The target is an FkbM-family methyltransferase from Devosia sp. YR412, or possibly one domain of it. Its binding site combines exposed loops with neighbouring helices, and a 93-residue minibinder lies against it, mainly through its own second and third helices. The structures here are computed, and every effect on binding is a prediction rather than a measurement.

Target sequence: MVSYSAHGEDLFVRGWLDEIGVERTSIRYFDIGGNHPSVLSNTFLFYKMGGSGVVVEPTPREADLLAAARPRDVLVRAGVAFDEQRSATLFQFEPSVYNTFDAAQAEDNFKTITELGYPIERRAAISVPLVPVMELAEQHFGDGPCHFLSIDVEGVDSLILQSIDWSRFRPWFICCERPDVAISAKILEAGYSLRCQVPHNAIFARDDVIIRQI

Starting binder: MLEDIEEKLQKLLDLLDKDDPNNDPEMFKLFYELLDILNEFYLSVGDDEDLYEALEGEEDRELFEEMERVMTKAHKYFKSRVSKYWDKRRKRR

Backbone model:
């Protein structure tokens, strides 16, 4: 049993989709912050099973890797917009896992990793396009289900979550960094239940796909 | 070349099990060497080709799957180390 996620998030969702009876090649995911194609990926398991989805990744190097490794996926070479801005500065490093849209977090990343003695190098900051999350949702999932939404964008997860209209976009499962009380309440009020917490992430399930209590 | 990958993977696993911060520079070097190999493999596979059908046998597929798992484990280890360092700084206020 192979997991590509940090804490088995992909395996939990796989188990629930199997219980519901979703055909593996029909699994559709929305991966906001795809990063590396396989290493610490919440969605690569489903790609290997024959599924497909939409992967949003602004970093040019990671986007090139995703395109090469995951050609069935729709790759969106952008970040996600959560306000009226349609571009943002991406602060870059080698290794790219430390890339961020937050200038203060970029400085903290560089300082922390350097103090730990790990290699880190700055790369040129770049301007990247931003696409509204609801436009992507409507464009790619308007005519079929989104089985699994994964949000993992350093520094802006809460803002993205706040920008989603859960009455219009209803993924079956949601994996995100553990949201604060207010954001959690909006998700629960939209007909979701918290199914799983792992050290850094929460997984919510839509009530009508998680079956009745005995 | 596959034997070199196996040696690097085993060395990285051994260092992860020791959990000694003095080994972090060596672990990081091995991680990036293996990441470069993995990335070059992904970039060498054609658009229409199944990733693991490009590998010539079950042993080669198992090796690359093992590499993906070990790389994930090592990356998780480094993130955990960073998180613990952050927690210690908060407690010293």
């Amino acid at each position: 049993m192979v997991s590509y996620s940090a804490h088995g998030e992909d395996l939990f969702v796989r188990g629930w989709l199997d219980e519901i009876g979703v055909e593996r090649t029909s699994i559709r995911y929305f991966d906001i912050g795809g990063n590396h194609p396989s290493v610490l990926s919440n969605t690569f398991l489903f790609y290997k099973m024959g599924g497909s989805g939409v992967v949003v990744e602004p970093t040019p190097r990671e986007a090139d890797l995703l395109a090469a490794a995951r050609p069935r996926d729709v790759l969106v070479r952008a970040g996600v917009a959560f306000d009226e801005q349609r571009s943002a500065t991406l602060f870059q490093f080698e290794p790219s896992v430390y890339n961020t849209f937050d200038a203060a977090q970029a400085e903290d990343n560089f300082k922390t990793i350097t103090e730990l003695g790990y290699p880190i190098e700055r790369r040129a900051a770049i301007s990247v396009p931003l696409v509204p999350v609801m436009e992507l949702a409507e464009q790619h999932f308007g005519d079929g289900p989104c089985h699994f939404l994964s949000i993992d964008v350093e520094g802006v997860d809460s803002l993205i979550l706040q920008s989603i209209d859960w009455s219009r976009f209803r993924p079956w499962f949601i994996c995100c960094e553990r949201p604060d009380v207010a954001i959690s309440a909006k998700i629960l009020e939209a007909g979701y239940s918290l199914r799983c917490q792992v050290p850094h992430n929460a997984i919510f399930a839509r009530d009508d796909v998680i079956i009745r209590q005995i | 070349m596959l034997e070199d990958i196996e040696e690097k993977l085993q060395k990285l696993l051994d260092l992860l099990d020791k959990d000694d911060p003095n080994n972090d520079p060596e672990m990081f070097k091995l991680f990036y060497e293996l990441l470069d190999i993995l990335n070059e493999f992904y970039l060498s596979v054609g658009d229409d080709e199944d990733l693991y059908e490009a590998l010539e046998g079950e042993e080669d597929r198992e090796l690359f799957e093992e590499m993906e798992r070990v790389m994930t484990k090592a990356h998780k280890y480094f993130k955990s180390r960073v998180s613990k360092y952050w927690d210690k700084r908060r407690k010293r206020r």

The first design makes the replacement D24S in the binder's second helix, where Asp24 hydrogen-bonds to the target's Tyr118 and rests against it. Binding-wise, the variant is predicted to be unchanged. Ser24 keeps the packing without the hydrogen bond, which suggests that this bond contributes little. Asp24 stays.

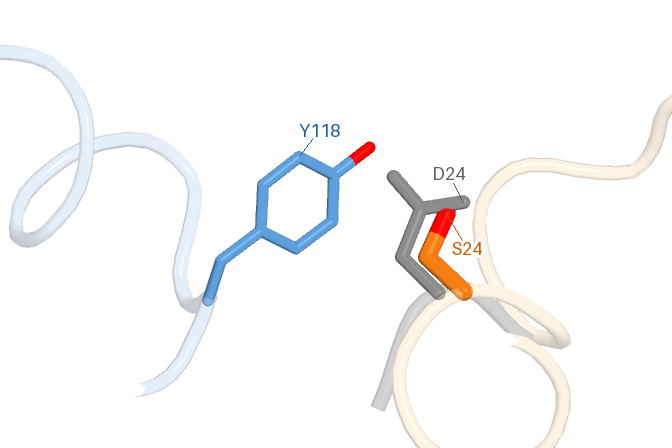
D24S beside the target's Tyr118, with the old side chain in gray, the new one in orange and target residues in blue. Only one of the repeated predictions is pictured each time, with dashes for its possible hydrogen bonds; the discussion ignores those that don't recur across predictions.

Next come E65Q and R89Y, both in the third helix. Glu65 forms a salt bridge with the target's Lys48, while Arg89 pairs with its Asp108 and hydrogen-bonds to Thr112. The combination is worth a look because it impairs predicted binding. Gln65 only grazes the target, Tyr89 finds no stable partner, and the binder shifts, losing packing at Phe78, Val82 and Tyr85. The missing charge pairs probably helped hold the helix in place, though their effects cannot be separated. Neither replacement is kept.

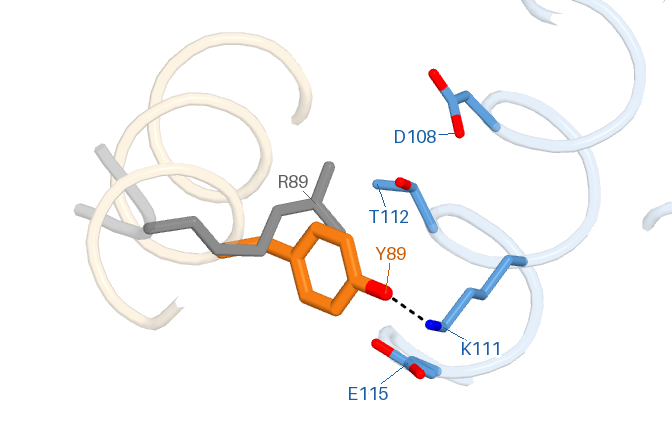
R89Y with the target's Asp108, Lys111, Thr112 and Glu115.

Y85E replaces a third-helix tyrosine that lies against the target's Thr112, Glu115 and Leu116 and hydrogen-bonds to Glu115. Basically, it pushes predicted binding upward. Glu85 still touches Thr112 and Leu116, but puts a negative charge near Glu115, so its own contacts hardly explain the gain. The benefit may be indirect: binder Asp50 now pairs with target Arg72, Arg81 settles against Tyr118, and Arg89 against Thr112. This becomes the working design.

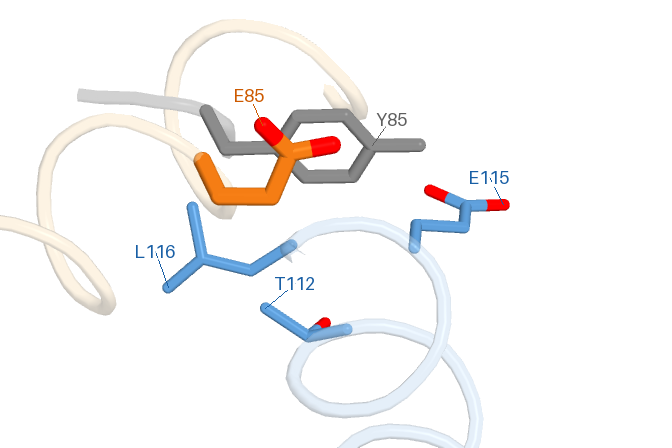
Y85E with the target's Thr112, Glu115 and Leu116.

R69W and F78V alter third-helix residues that touch the target's Val2 and Tyr118, respectively. Predicted binding deteriorates against the working design. Trp69 still reaches Val2, but Val78 has no lasting contact. Losing the ring against Tyr118 is a plausible cause, although the bulky tryptophan could also contribute. Both are dropped.

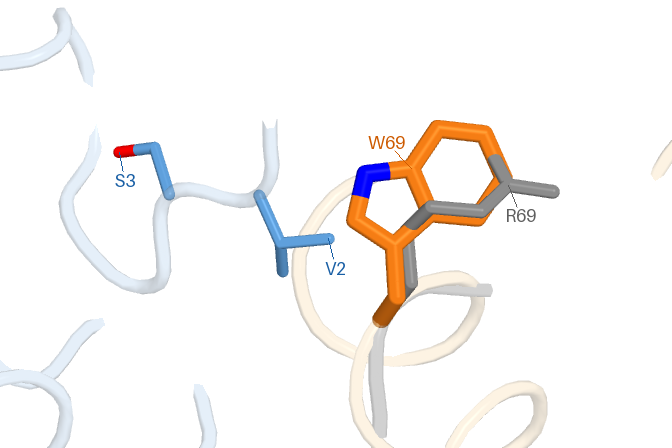
R69W with the target's Val2 and Ser3.

On the same helix, H75L is paired with W86R. His75 sits on the target's Val39, Leu40 and Val97; Trp86 lies against its Asn109 and Thr112, hydrogen-bonding to the threonine. In binding terms, the variant is modelled as improved. Leu75 gives Val39 and Leu40 a fully nonpolar partner. Arg86 keeps the Thr112 packing, forms a salt bridge with Asp108 and hydrogen-bonds to Asn109, while binder Val82 also meets Thr112. Each replacement suits its surroundings, so either or both could be responsible, and both enter the working design.

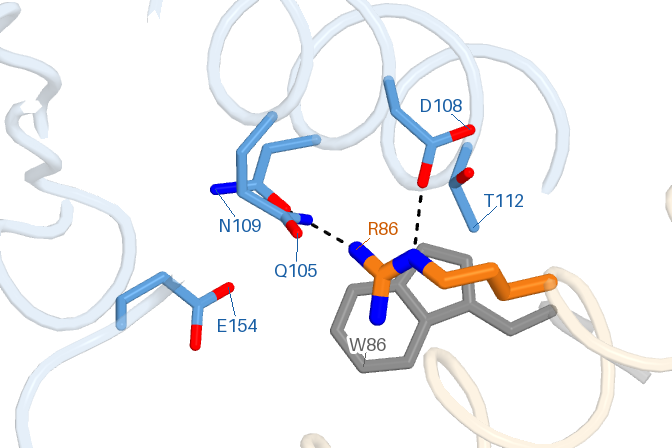
W86R with the target's Gln105, Asp108, Asn109, Thr112 and Glu154.

Y42W enlarges a second-helix residue that nestles against the target's His36, Pro37 and Ala69 and hydrogen-bonds to Ser38. This one merits a look because it weakens computed binding. Trp42 touches Phe44 and Ala69, giving up the loop contacts. Binder Leu38 picks up His36, and Glu68 bonds to Ser38 while leaving Phe44, but apparently this does not compensate. Tyrosine's size and hydroxyl seem better matched to the spot, and it stays.

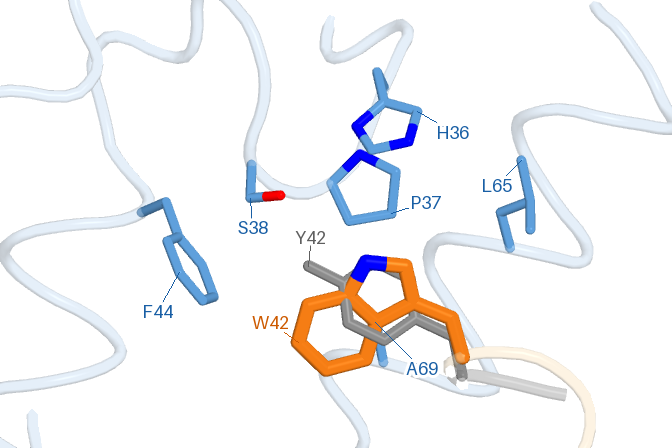
Y42W with the target's His36, Pro37, Ser38, Phe44, Leu65 and Ala69.

R89K changes an arginine that now forms salt bridges with the target's Asp108 and Glu115, hydrogen-bonds to Thr112 and sits near the like-charged Lys111. Essentially, it moves predicted binding nowhere. Lys89 retains the links to Asp108 and Thr112, which tyrosine could not make, so a long, positive side chain may be all that is needed. The working design keeps arginine.

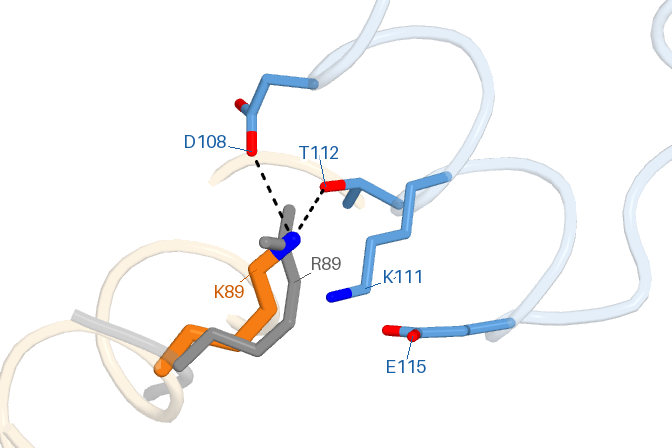
R89K with the target's Asp108, Lys111, Thr112 and Glu115.

One position along, R90F replaces an arginine with no persistent target contact. Computed binding holds steady. Phe90 finds no partner either, so the position probably lies outside the interface. Binder Leu51 gains a contact with target Ala69, to no evident benefit, and the replacement is not adopted.

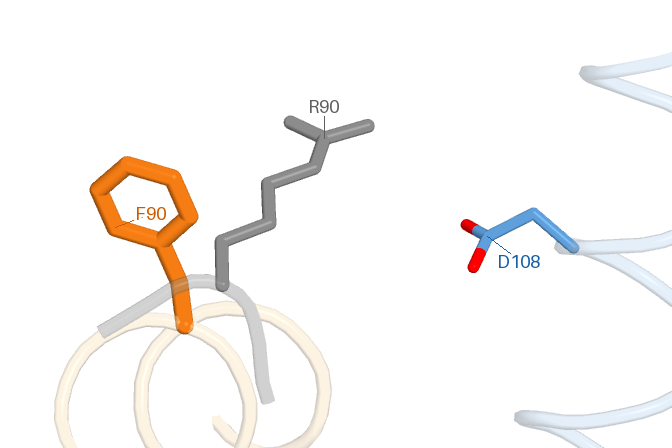
R90F with the target's Asp108.

K76R and V82I are both conservative replacements in the third helix. Lys76 lies on the target's Ala6 and hydrogen-bonds to its backbone, while Val82 fits among Thr112, Ile113 and Leu116. As for binding, the variant is predicted to be impaired. Arg76 keeps the lysine's contacts and adds a bond to the Ser5 backbone; Ile82 trades Thr112 for Tyr98. The extra bulk at 82 may sit awkwardly, but the contacts show no clear culprit. The pair is set aside.

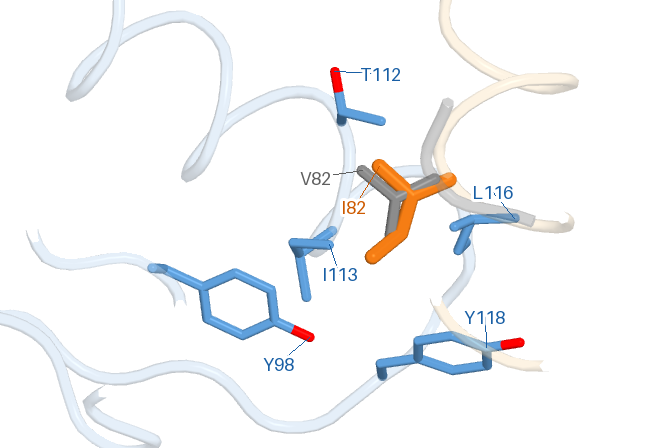
V82I with the target's Tyr98, Thr112, Ile113, Leu116 and Tyr118.

Back in the second helix, Y42M comes with L43I. Tyr42 holds the target's His36, Pro37, Ser38 and Ala69, and Leu43 leans on its Leu65. The pair deserves attention because it lowers modelled affinity. Met42 preserves the packing and Ile43 still touches Leu65, but the bond from position 42 to Ser38 disappears, with binder Glu68 again taking it up. Tryptophan lacked that bond too, which points to the tyrosine hydroxyl, although isoleucine's branching may also be unfavorable. Neither is retained.

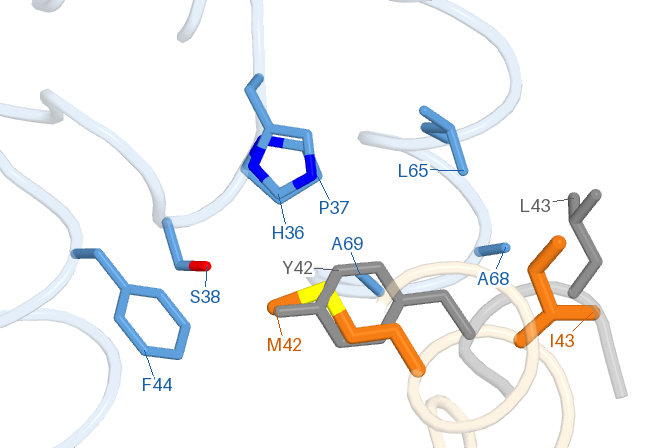
Y42M and L43I with the target's His36, Pro37, Ser38, Phe44, Leu65, Ala68 and Ala69.

Y52W changes a binder loop residue resting on the target's Lys48, and the accompanying L75V shortens the side chain over its Val39 and Leu40. Basically, they push expected binding downward. Trp52 loses steady contact, although binder Glu68 gains a salt bridge to Lys48. Val75 keeps leucine's partners but may cover them less well, and valine is less comfortable in a helix. Either could explain the decline, and the working design stands.

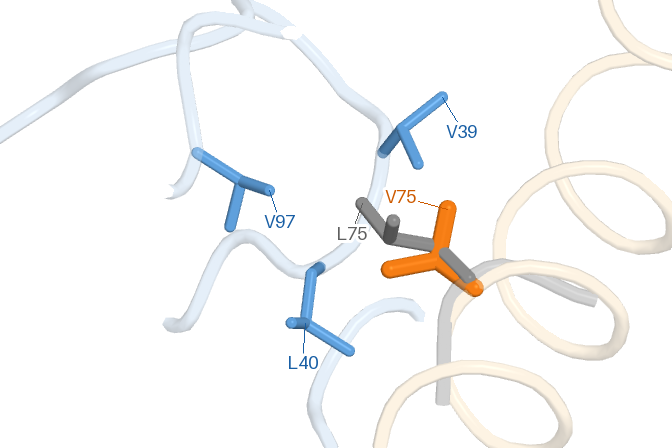
L75V with the target's Val39, Leu40 and Val97.

M71L is combined with K76R in the third helix, where Met71 touches the target's Val39 and Lys76 binds its Ala6 backbone. Predicted binding improves over the working design. Leu71 stays on Val39, perhaps as a less flexible partner. Arg76 lies on Ala6 and hydrogen-bonds to the backbone of Ser3 and Ser5, as well as the Ser3 side chain, a good use of its broad guanidinium group. Elsewhere, binder Leu51 meets Phe44 and Ala69, and Ser83 bonds to His200, while Glu65, Arg81 and Val82 shed some packing. Since K76R also appeared in a weaker design, arginine alone cannot be credited, and V82I looks more suspect in that earlier pair. M71L and K76R are carried forward.

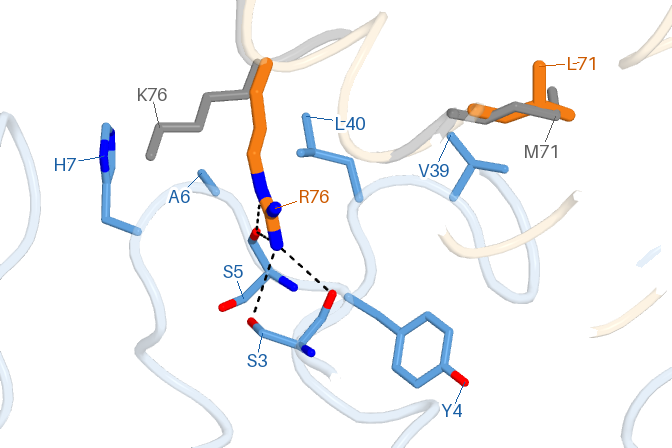
K76R and M71L with the target's Ser3, Tyr4, Ser5, Ala6, His7, Val39 and Leu40.

Y32M removes a second-helix ring that rests on the target's Pro95. Binding-wise, the variant is computed to be about the same. Met32 merely brushes Glu94, but binder Phe28 moves from Tyr118 onto Pro95, possibly covering the loss. The hydrogen bonds from Arg81 and Ser83 also lapse without evident cost. Tyr32 stays.

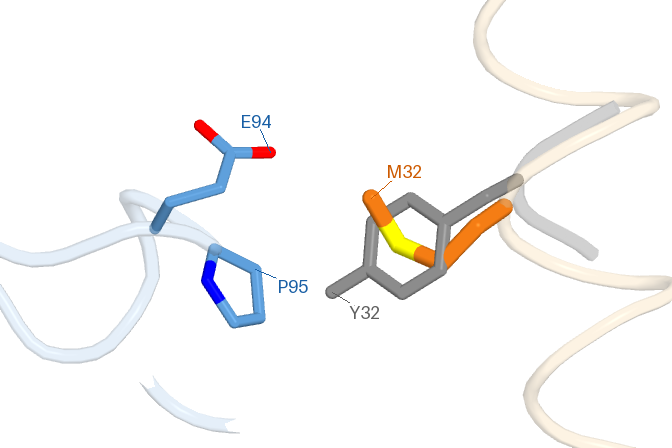
Y32M with the target's Glu94 and Pro95.

R69E reverses the charge of the third-helix residue lying against the target's Val2. It is worth noting because it leaves predicted binding about where it was. Glu69 touches Val2 just as arginine and tryptophan do, so charge seems unimportant here. That tolerance hints that F78V caused the earlier decline, without clearing tryptophan. Arg69 remains.

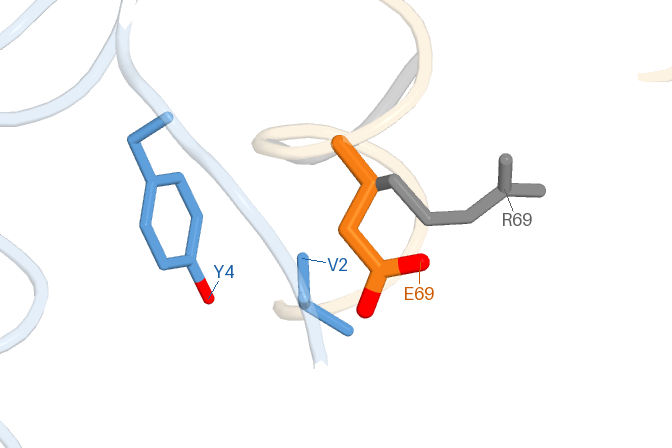
R69E with the target's Val2 and Tyr4.

K79L, at a third-helix lysine touching the target's Leu40, is tried with R90F, whose arginine has no regular partner. Together they push modelled binding neither up nor down. Leu79 switches to Tyr98, and Phe90 again makes no stable contact. Binder Glu65 regains packing on Lys48, while Asp24 and Tyr42 lose theirs on Tyr118 and His36. Contacts seem to be exchanged rather than added, and neither replacement is kept.

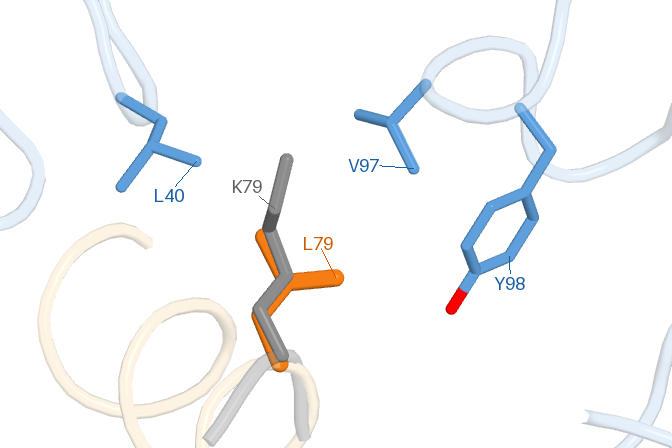
K79L with the target's Leu40, Val97 and Tyr98.

The best design overall carries M71L, H75L, K76R, Y85E and W86R. It is predicted to bind far better than the starting binder, with a confidently modelled interface.

Final binder: MLEDIEEKLQKLLDLLDKDDPNNDPEMFKLFYELLDILNEFYLSVGDDEDLYEALEGEEDRELFEEMERVLTKALRYFKSRVSKERDKRRKRR

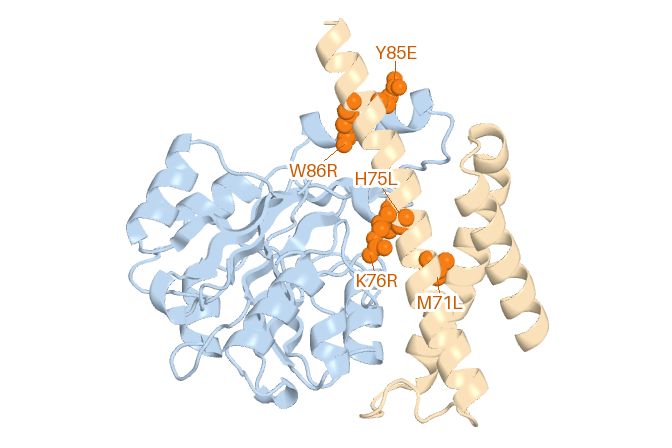
The final complex, with the target in pale blue, the binder in pale orange and the side chains that differ from the start as orange spheres.

For this target, the predictions favor a third helix that matches nonpolar and polar patches in turn. Leucines at binder positions 71 and 75 cover the target's Val39 and Leu40, while Phe78 and a compact Val82 meet the surface formed by Ile113, Leu116 and Tyr118. Arg76 supplies hydrogen bonds around the target's Ser3 and Ser5. Positive side chains at 86 and 89 face its Asp108, Glu65 pairs with its Lys48, and glutamate is preferred to tyrosine at 85, for reasons that remain unclear. On the second helix, the predictions favor Tyr42, which both packs against the target's His36 and Pro37 and bonds to Ser38. Binder positions 24, 32, 69, 79 and 90 tolerate at least some change.

The clearest thing to avoid is tryptophan at 42. The predictions also caution against removing the charges at 65 and 89, shrinking 75 or 78, enlarging 52 or 82, and combining Met42 with Ile43, although those warnings rest on paired replacements.